Researcher: The target is the protein component of ribonuclease P from Leptotrichiaceae, part of the enzyme that trims precursor tRNAs. The binder is a helical minibinder of 77 residues.

Target sequence: METIKKSEVFSVIYNKGEKIHTKYTLIFKYIYTPTFGFVASKKIGNAVVRNRLKRIFREVVRLNMNKFSPYCAYVIVAKKTCSQDFETLKYEKIEKDILLGLKRHEKNFNKDNKNISKSHKK

Starting binder sequence: NLSPSQRKIRDNFQREFAKQKSVEGRIAFLEESLASFRQMAATATDPSDKAFAEKLVALTEKMLANFKAVLKAEKSQ

Modelled complex:
Amino acid sequence: METIKKSEVFSVIYNKGEKIHTKYTLIFKYIYTPTFGFVASKKIGNAVVRNRLKRIFREVVRLNMNKFSPYCAYVIVAKKTCSQDFETLKYEKIEKDILLGLKRHEKNFNKDNKNISKSHKK
Amino acid sequence: NLSPSQRKIRDNFQREFAKQKSVEGRIAFLEESLASFRQMAATATDPSDKAFAEKLVALTEKMLANFKAVLKAEKSQ
């Protein structure tokens, strides 16, 4: 998995990217190259909290790469709800949240509500 | 969905794009691909092939515009 390293790339994605809202994240999606950014601001919690959230986000992407477009960069930003629910927040809850957000976004684009198996390219 | 030949074209595009390492190289590849996909759309006789080619044109146009925007941002810094 390649990660976003240049501030100019982050800036373009924040300014021009599509926004996907989930319960725990704001996901920016931008047609580019398949690279990833993981963000948890200091308002979310201390370094331990932020690093755990970023580690969980990274693991969701790594284990579900086929659910992400091979033509897009994504930036996954933790919402304040992560801080509010942190004591019960586990990998599986965040995984489900992110994947449902991606699936809803795909349905709005394709108008095909029933066929997630056809997303082999995206 | 995609025919076997359409899937091959899409998979080859994805594979060759992934080989590009620089922003400039990606732009050059996308410009070449765009010209090819436009010719494909213009000459297609089967509606499915024409629709497929037009989707590739639209995707490639967006990719090209976005890589050019990143290159411009990098040169402004």

Where does the binder sit?

Modeller: All structures and binding outcomes here are computational estimates, and none has been measured. The site centres on the target's strand residues Y30 and I31 and the loop residues Y32 and T33 that follow. It extends to target P70 and Y71 in another loop, and to target K6, E8 and V12 near the start of the chain. The binder's third helix makes most of the contacts, helped by its first.

Researcher: The first trial makes Q14Y and E74M in the binder. Q14, in helix 1, rests against target P70 and Y71. E74, in helix 3, forms a salt bridge with target K6 and touches target E8. What would you expect?

Modeller: Expect roughly unchanged binding, so the start remains the running best. Y14 touches target Y71 and M74 touches target K6, but the binder shifts, and its F13 and M63 lose contact with target Y71. Gains and losses may cancel.

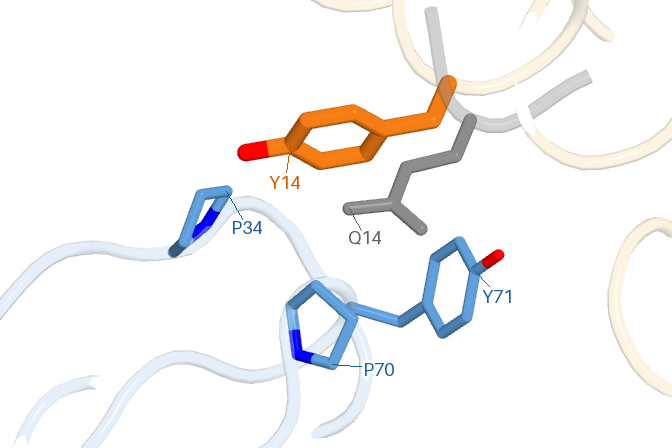
Q14Y near target P34, P70 and Y71, with the old side chain gray, the new one orange and target residues blue. The close-ups each come from a single predicted structure, whose polar contacts are dashed; only those that persist from model to model count as bonds in the text.

Researcher: Q77, at the binder's tail, lies against target E8. Is the Q77T variant a stronger binder than the running best?

Modeller: No, it is predicted to be equivalent and is not kept. T77 stays against target E8 and adds a hydrogen bond to it. At a presumably mobile chain end, that bond may be worth little more than one to water.

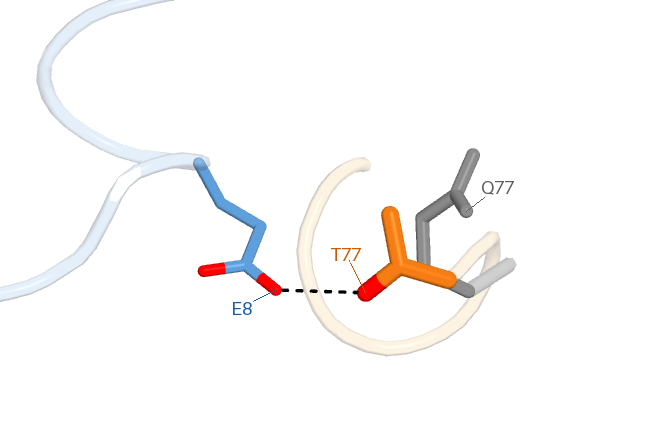
Q77T beside target E8, with the old binder laid onto the new pose.

Researcher: N66, in helix 3, touches target Y30 and hydrogen-bonds to both that residue and the backbone of target I31. Is N66Q stronger or weaker than the running best?

Modeller: Weaker, by prediction, so N66 stays. The variant cannot be placed reliably on the target. Glutamine offers the same amide on a longer arm, which suggests that these hydrogen bonds depend on asparagine's exact reach.

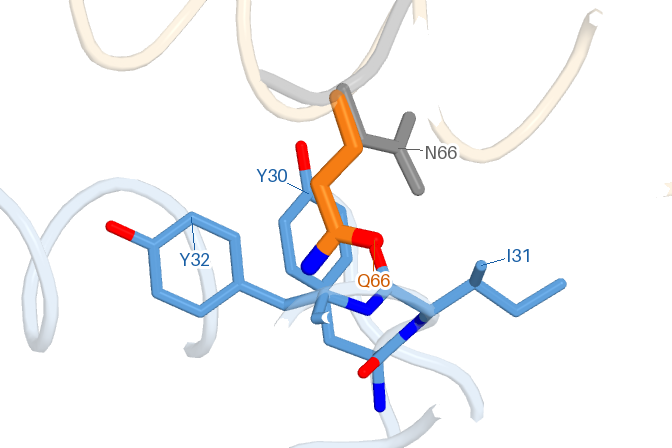
N66Q laid onto the earlier design's pose, with target Y30, I31 and Y32.

Researcher: Also in helix 3, L56 has no consistent contact with the target, and A69 just grazes target K16 and Y30. In the model, do L56K and A69E together tighten or loosen the complex?

Modeller: They tighten the modelled complex greatly, and both enter the running best. E69 lies against target K16, while K56 only brushes target Y71. A negative carboxylate beside a positive lysine is a plausible reason, although the trial does not separate the two replacements.

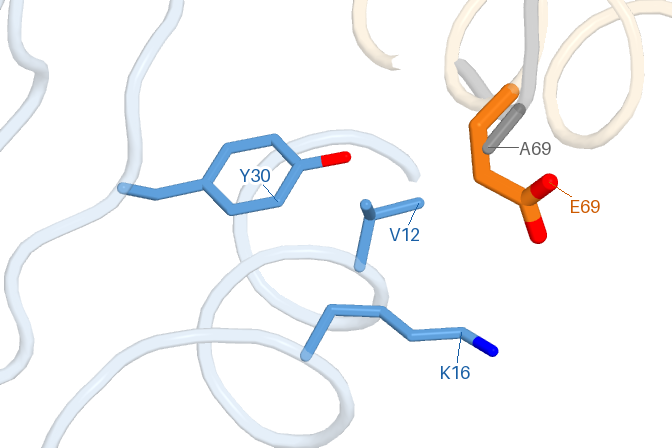
A69E with target V12, K16 and Y30.

Researcher: On the same helix, F67 sits against target Y32 and T33, and V70 against target V12 and Y32. Tag the variant with F67E and V70E as better, worse or a tie.

Modeller: Worse, by a wide predicted margin, and it is dropped. No dependable binding arrangement emerges. Burying carboxylates against a valine and an aromatic ring probably strips them of water with little in return, though either replacement could dominate.

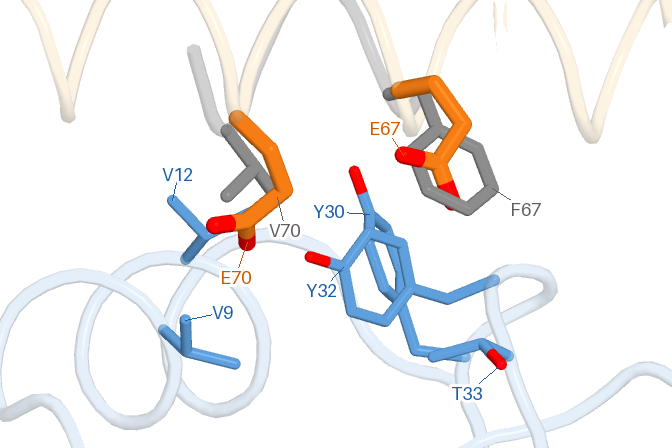
F67E and V70E laid onto the earlier design's pose, with target V9, V12, Y30, Y32 and T33.

Researcher: M63, in helix 3, nestles against target I31 and Y71. Tell me what M63W does to affinity.

Modeller: It lowers predicted affinity sharply, so M63 stays. The binder's position becomes uncertain. Methionine can bend to fit between neighbours, whereas tryptophan's broad, rigid ring is probably too bulky for this space.

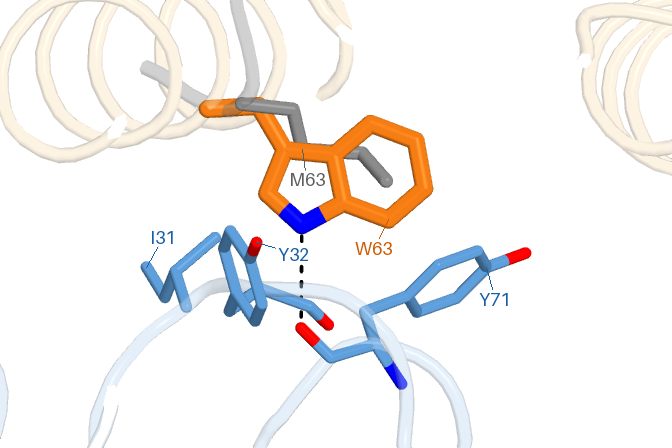
M63W with target I31, Y32 and Y71.

Researcher: What would you expect from F67H with V70A? Both old side chains touch target Y32, with F67 also reaching target T33 and V70 reaching target V12.

Modeller: Expect about the same binding, leaving the running best as it is. H67 and A70 keep contact with target Y32 but no longer reach target T33 and V12. The patch seems to accept these smaller, largely uncharged residues more readily than glutamates, though one replacement could be offsetting the other.

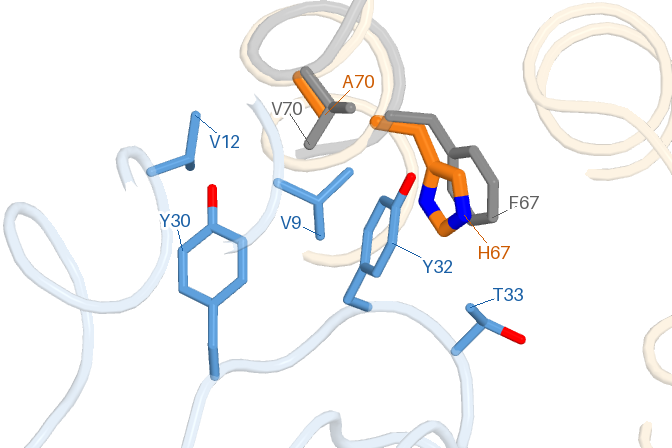
F67H and V70A with target V9, V12, Y30, Y32 and T33.

Researcher: Binder E74 still has its salt bridge with target K6. Is E74L a stronger binder than the running best?

Modeller: Yes, it is predicted to be stronger and is carried forward. L74 rests against target K6 and E8. Leucine may cover the hydrocarbon stems of those side chains while removing a negative charge near target E8. An exposed salt bridge is often weak enough to be traded this way.

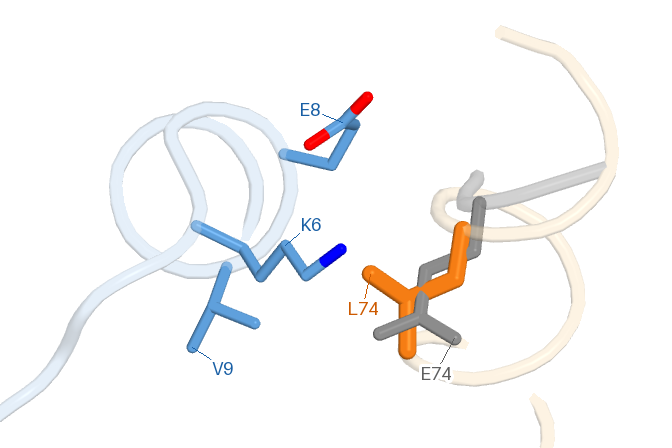
E74L with target K6, E8 and V9.

Researcher: In helix 3, L59 leans on target Y71, and A73 skims target E8 and V12. Is the variant with L59I and A73T stronger or weaker?

Modeller: Much weaker in the prediction, and neither is kept. I59 touches target I31 and Y71, T73 presses on target E8 and V12, and binder Q77 gains contact with target E8. However, E69 loses a salt bridge with target K16, and L74 leaves target K6. Both new residues branch close to the backbone, which suits helices less well and may disturb the fit.

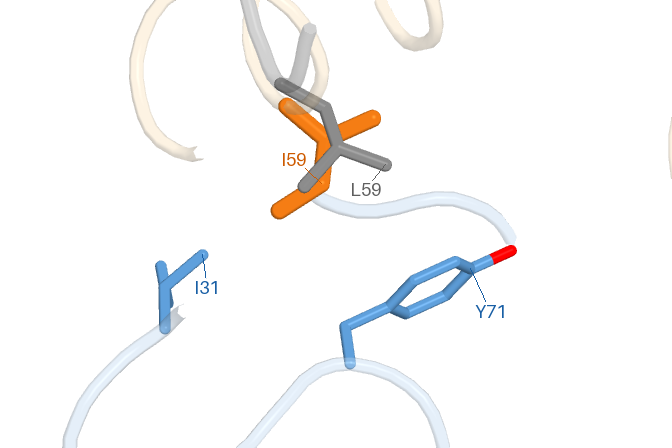
L59I with target I31 and Y71.

Researcher: R26, in helix 2, lightly touches target E2 and T33, while F67 lies on target Y32 and T33. Does R26A with F67H tighten or loosen the modelled complex?

Modeller: It tightens it in the model, and this becomes the running best. A26 makes no lasting contact, while H67 stays against target Y32 and hydrogen-bonds to target T33. A ring with polar nitrogens may suit this partly polar loop, but this trial alone cannot assign the credit.

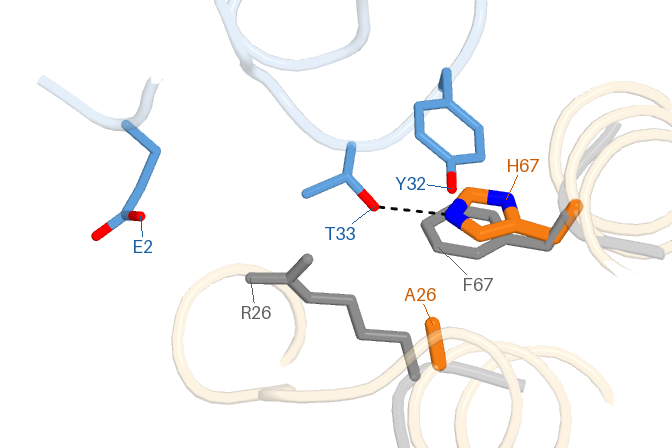
R26A and F67H with target E2, Y32 and T33.

Researcher: Binder N66 now touches target Y30 and I31, with its hydrogen bonds to both intact. Tag N66Y as better, worse or a tie.

Modeller: Worse, with a large predicted loss, so N66 stays. Y66 still touches both residues and has a backbone hydrogen bond with target Y30, but the original bonds are gone, including that to the backbone of target I31. As with glutamine, the likely problem is losing a precisely placed amide.

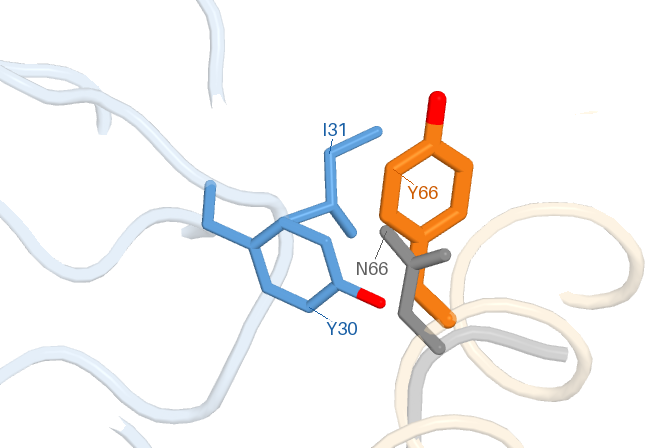
N66Y with target Y30 and I31.

Researcher: In the running best, E69 makes only glancing contact with target V12, K16 and Y30. Tell me what E69G does to affinity.

Modeller: It lowers computed affinity, and E69 is retained. G69 has no steady partner on the target. The loss may reflect weaker attraction to target K16, glycine's tendency to destabilize a helix, or both.

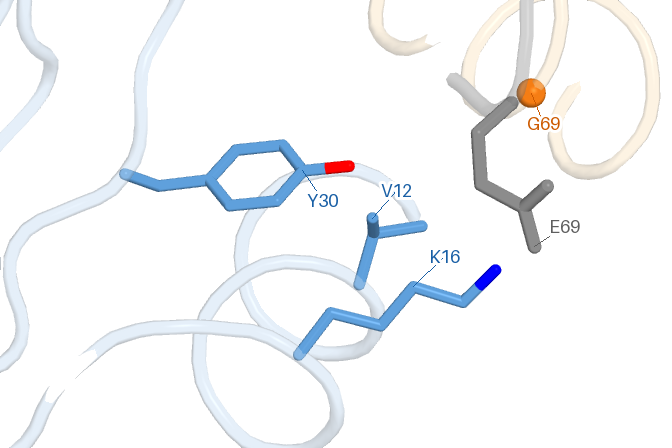
E69G with target V12, K16 and Y30.

Researcher: F13, in helix 1, lies against target Y71. What would you expect from F13Y?

Modeller: Expect little change in binding, and F13 stays. Y13 touches the same target tyrosine. The ring probably supplies what matters, with the added hydroxyl making little difference.

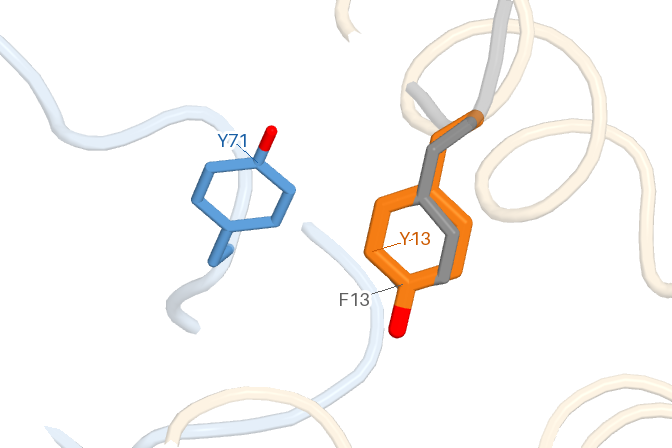
F13Y beside target Y71.

Researcher: Take F13V with A73G, replacing the ring on target Y71 and the methyl that grazes target E8 and V12. Is that stronger than the running best?

Modeller: No, it is predicted to be far weaker and is set aside. There is no trustworthy placement from which to read contacts. Valine may fall short of target Y71, and glycine may loosen helix 3, but their effects cannot be separated.

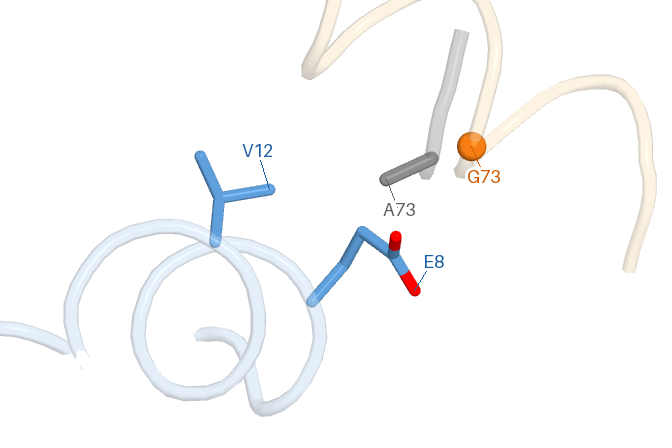
A73G with target E8 and V12.

Researcher: F29, in helix 2, has no regular target contact, and L74 currently touches target E8. Is F29E with L74M stronger or weaker?

Modeller: Much weaker, as modelled, so both are discarded. The variant finds no convincing position, so contacts do not explain the result. F29 may support the binder's own core, where a charge would be disruptive. M74 appears in the first trial's tie, which hints at F29E without proving it responsible.

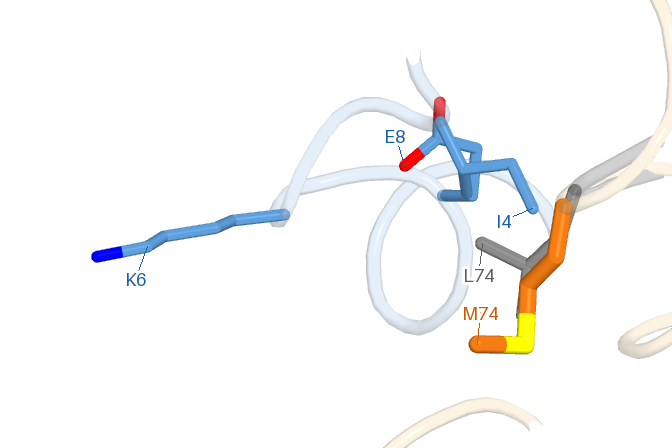
L74M with target I4, K6 and E8.

Researcher: Binder A26 makes no stable contact with the target. Does A26R, which restores the starting residue, tighten or loosen the complex?

Modeller: It tightens the predicted complex and joins the running best. R26 hydrogen-bonds to target Y32 and lies against target T33, while H67 loses its bond to target T33. Arginine's length probably lets helix 2 engage this loop. The design now differs from the eighth trial's only by F67H, so histidine appears to help even without that bond, and the earlier gain probably comes despite R26A.

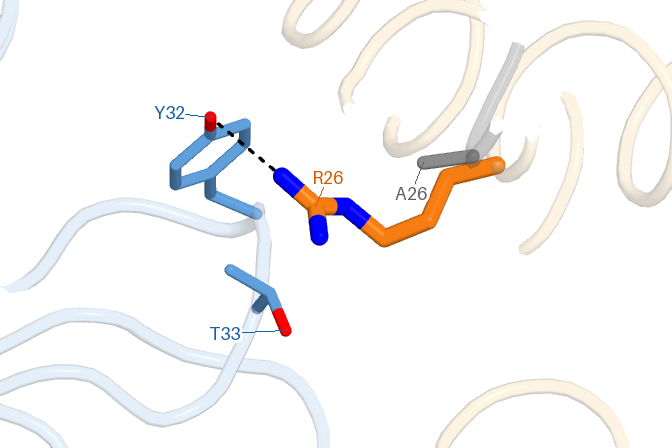
A26R with target Y32 and T33.

Researcher: With F13 on target Y71 and A73 just reaching target E8 and V12, how would you tag F13N plus A73N: better, worse or a tie?

Modeller: Worse, heavily so in the prediction, and neither is adopted. The bound arrangement is unresolved. A small polar amide is probably a poor substitute for the ring at 13, and it may crowd position 73. Every variant altered at 73 fares badly, but each also carries another replacement.

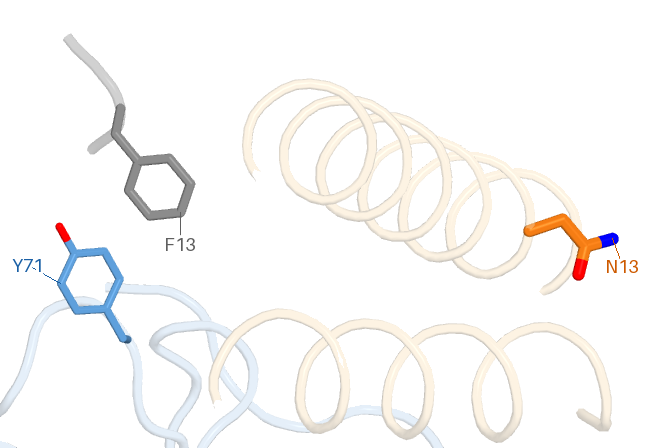
F13N laid onto the earlier design's pose, beside target Y71.

Researcher: In helix 2, R26 bonds to target Y32 and touches target T33, while A28 has no persistent target contact. Tell me what R26A with A28K does to affinity.

Modeller: It lowers expected affinity, so the running best stands. Neither new residue engages the target. H67 regains its bond to target T33 and binder F17 meets target P34, apparently without compensating. Losing arginine is the likely cause, given the A26R result, though K28 may contribute.

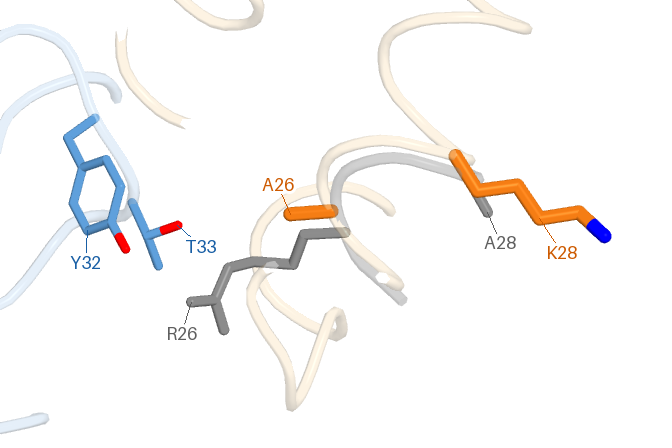
R26A and A28K with target Y32 and T33.

Researcher: Binder N66 hydrogen-bonds to target Y30 and the backbone of target I31, and V70 sits on target V12 and Y32. What would you expect from N66M with V70H?

Modeller: Expect much weaker binding, and neither is kept. The model cannot settle where this variant sits. Methionine cannot reproduce the amide's hydrogen bonds, and histidine may be too large or polar for valine's place. Either could account for the loss.

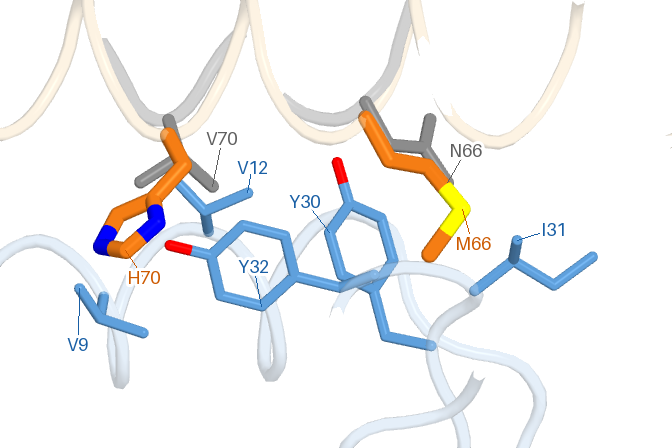
N66M and V70H laid onto the earlier design's pose, with target V9, V12, Y30, I31 and Y32.

Researcher: Which design is best overall?

Modeller: The one from the A26R trial, which differs from the start by L56K, F67H, A69E and E74L. It is predicted to bind far better than the start, and its interface is modelled with confidence.

Its sequence is: NLSPSQRKIRDNFQREFAKQKSVEGRIAFLEESLASFRQMAATATDPSDKAFAEKKVALTEKMLANHKEVLKALKSQ

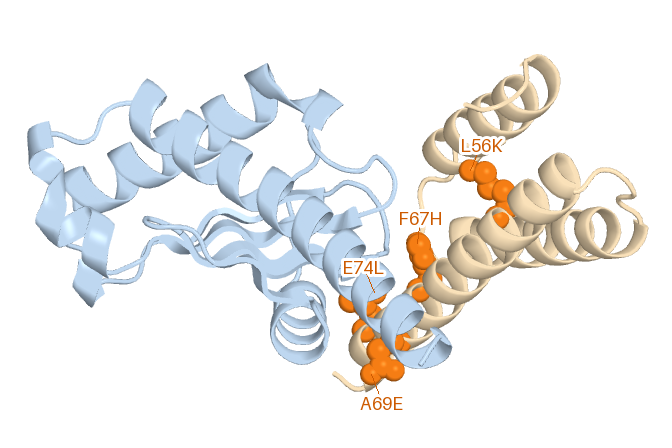
The whole final complex, with the target pale blue, the binder pale orange and side chains that differ from the start as orange spheres.

Researcher: What does this target want from a binder?

Modeller: The predictions favor a third helix with asparagine at 66, bonding to target Y30 and the backbone of target I31. Around it, they favor moderately sized nonpolar side chains: L59 and flexible M63 against target Y71, V70 against target V12 and Y32, and leucine over glutamate at 74, against target K6 and E8. Binder K62 joins M63 on target I31.

They also favor histidine at 67 and arginine at 26 beside target Y32, and glutamate at 69 for a salt bridge with target K16. In helix 1, either phenylalanine or tyrosine serves at 13, joining Q14 and F17 around target Y71.

The clearest things to avoid are a longer side chain at 66, a bulky ring at 63 and glycine at 69. With less certainty, because the replacements come in pairs, the predictions also disfavor acids at 29, 67 and 70, losing the ring at 13, and replacing alanine at 73.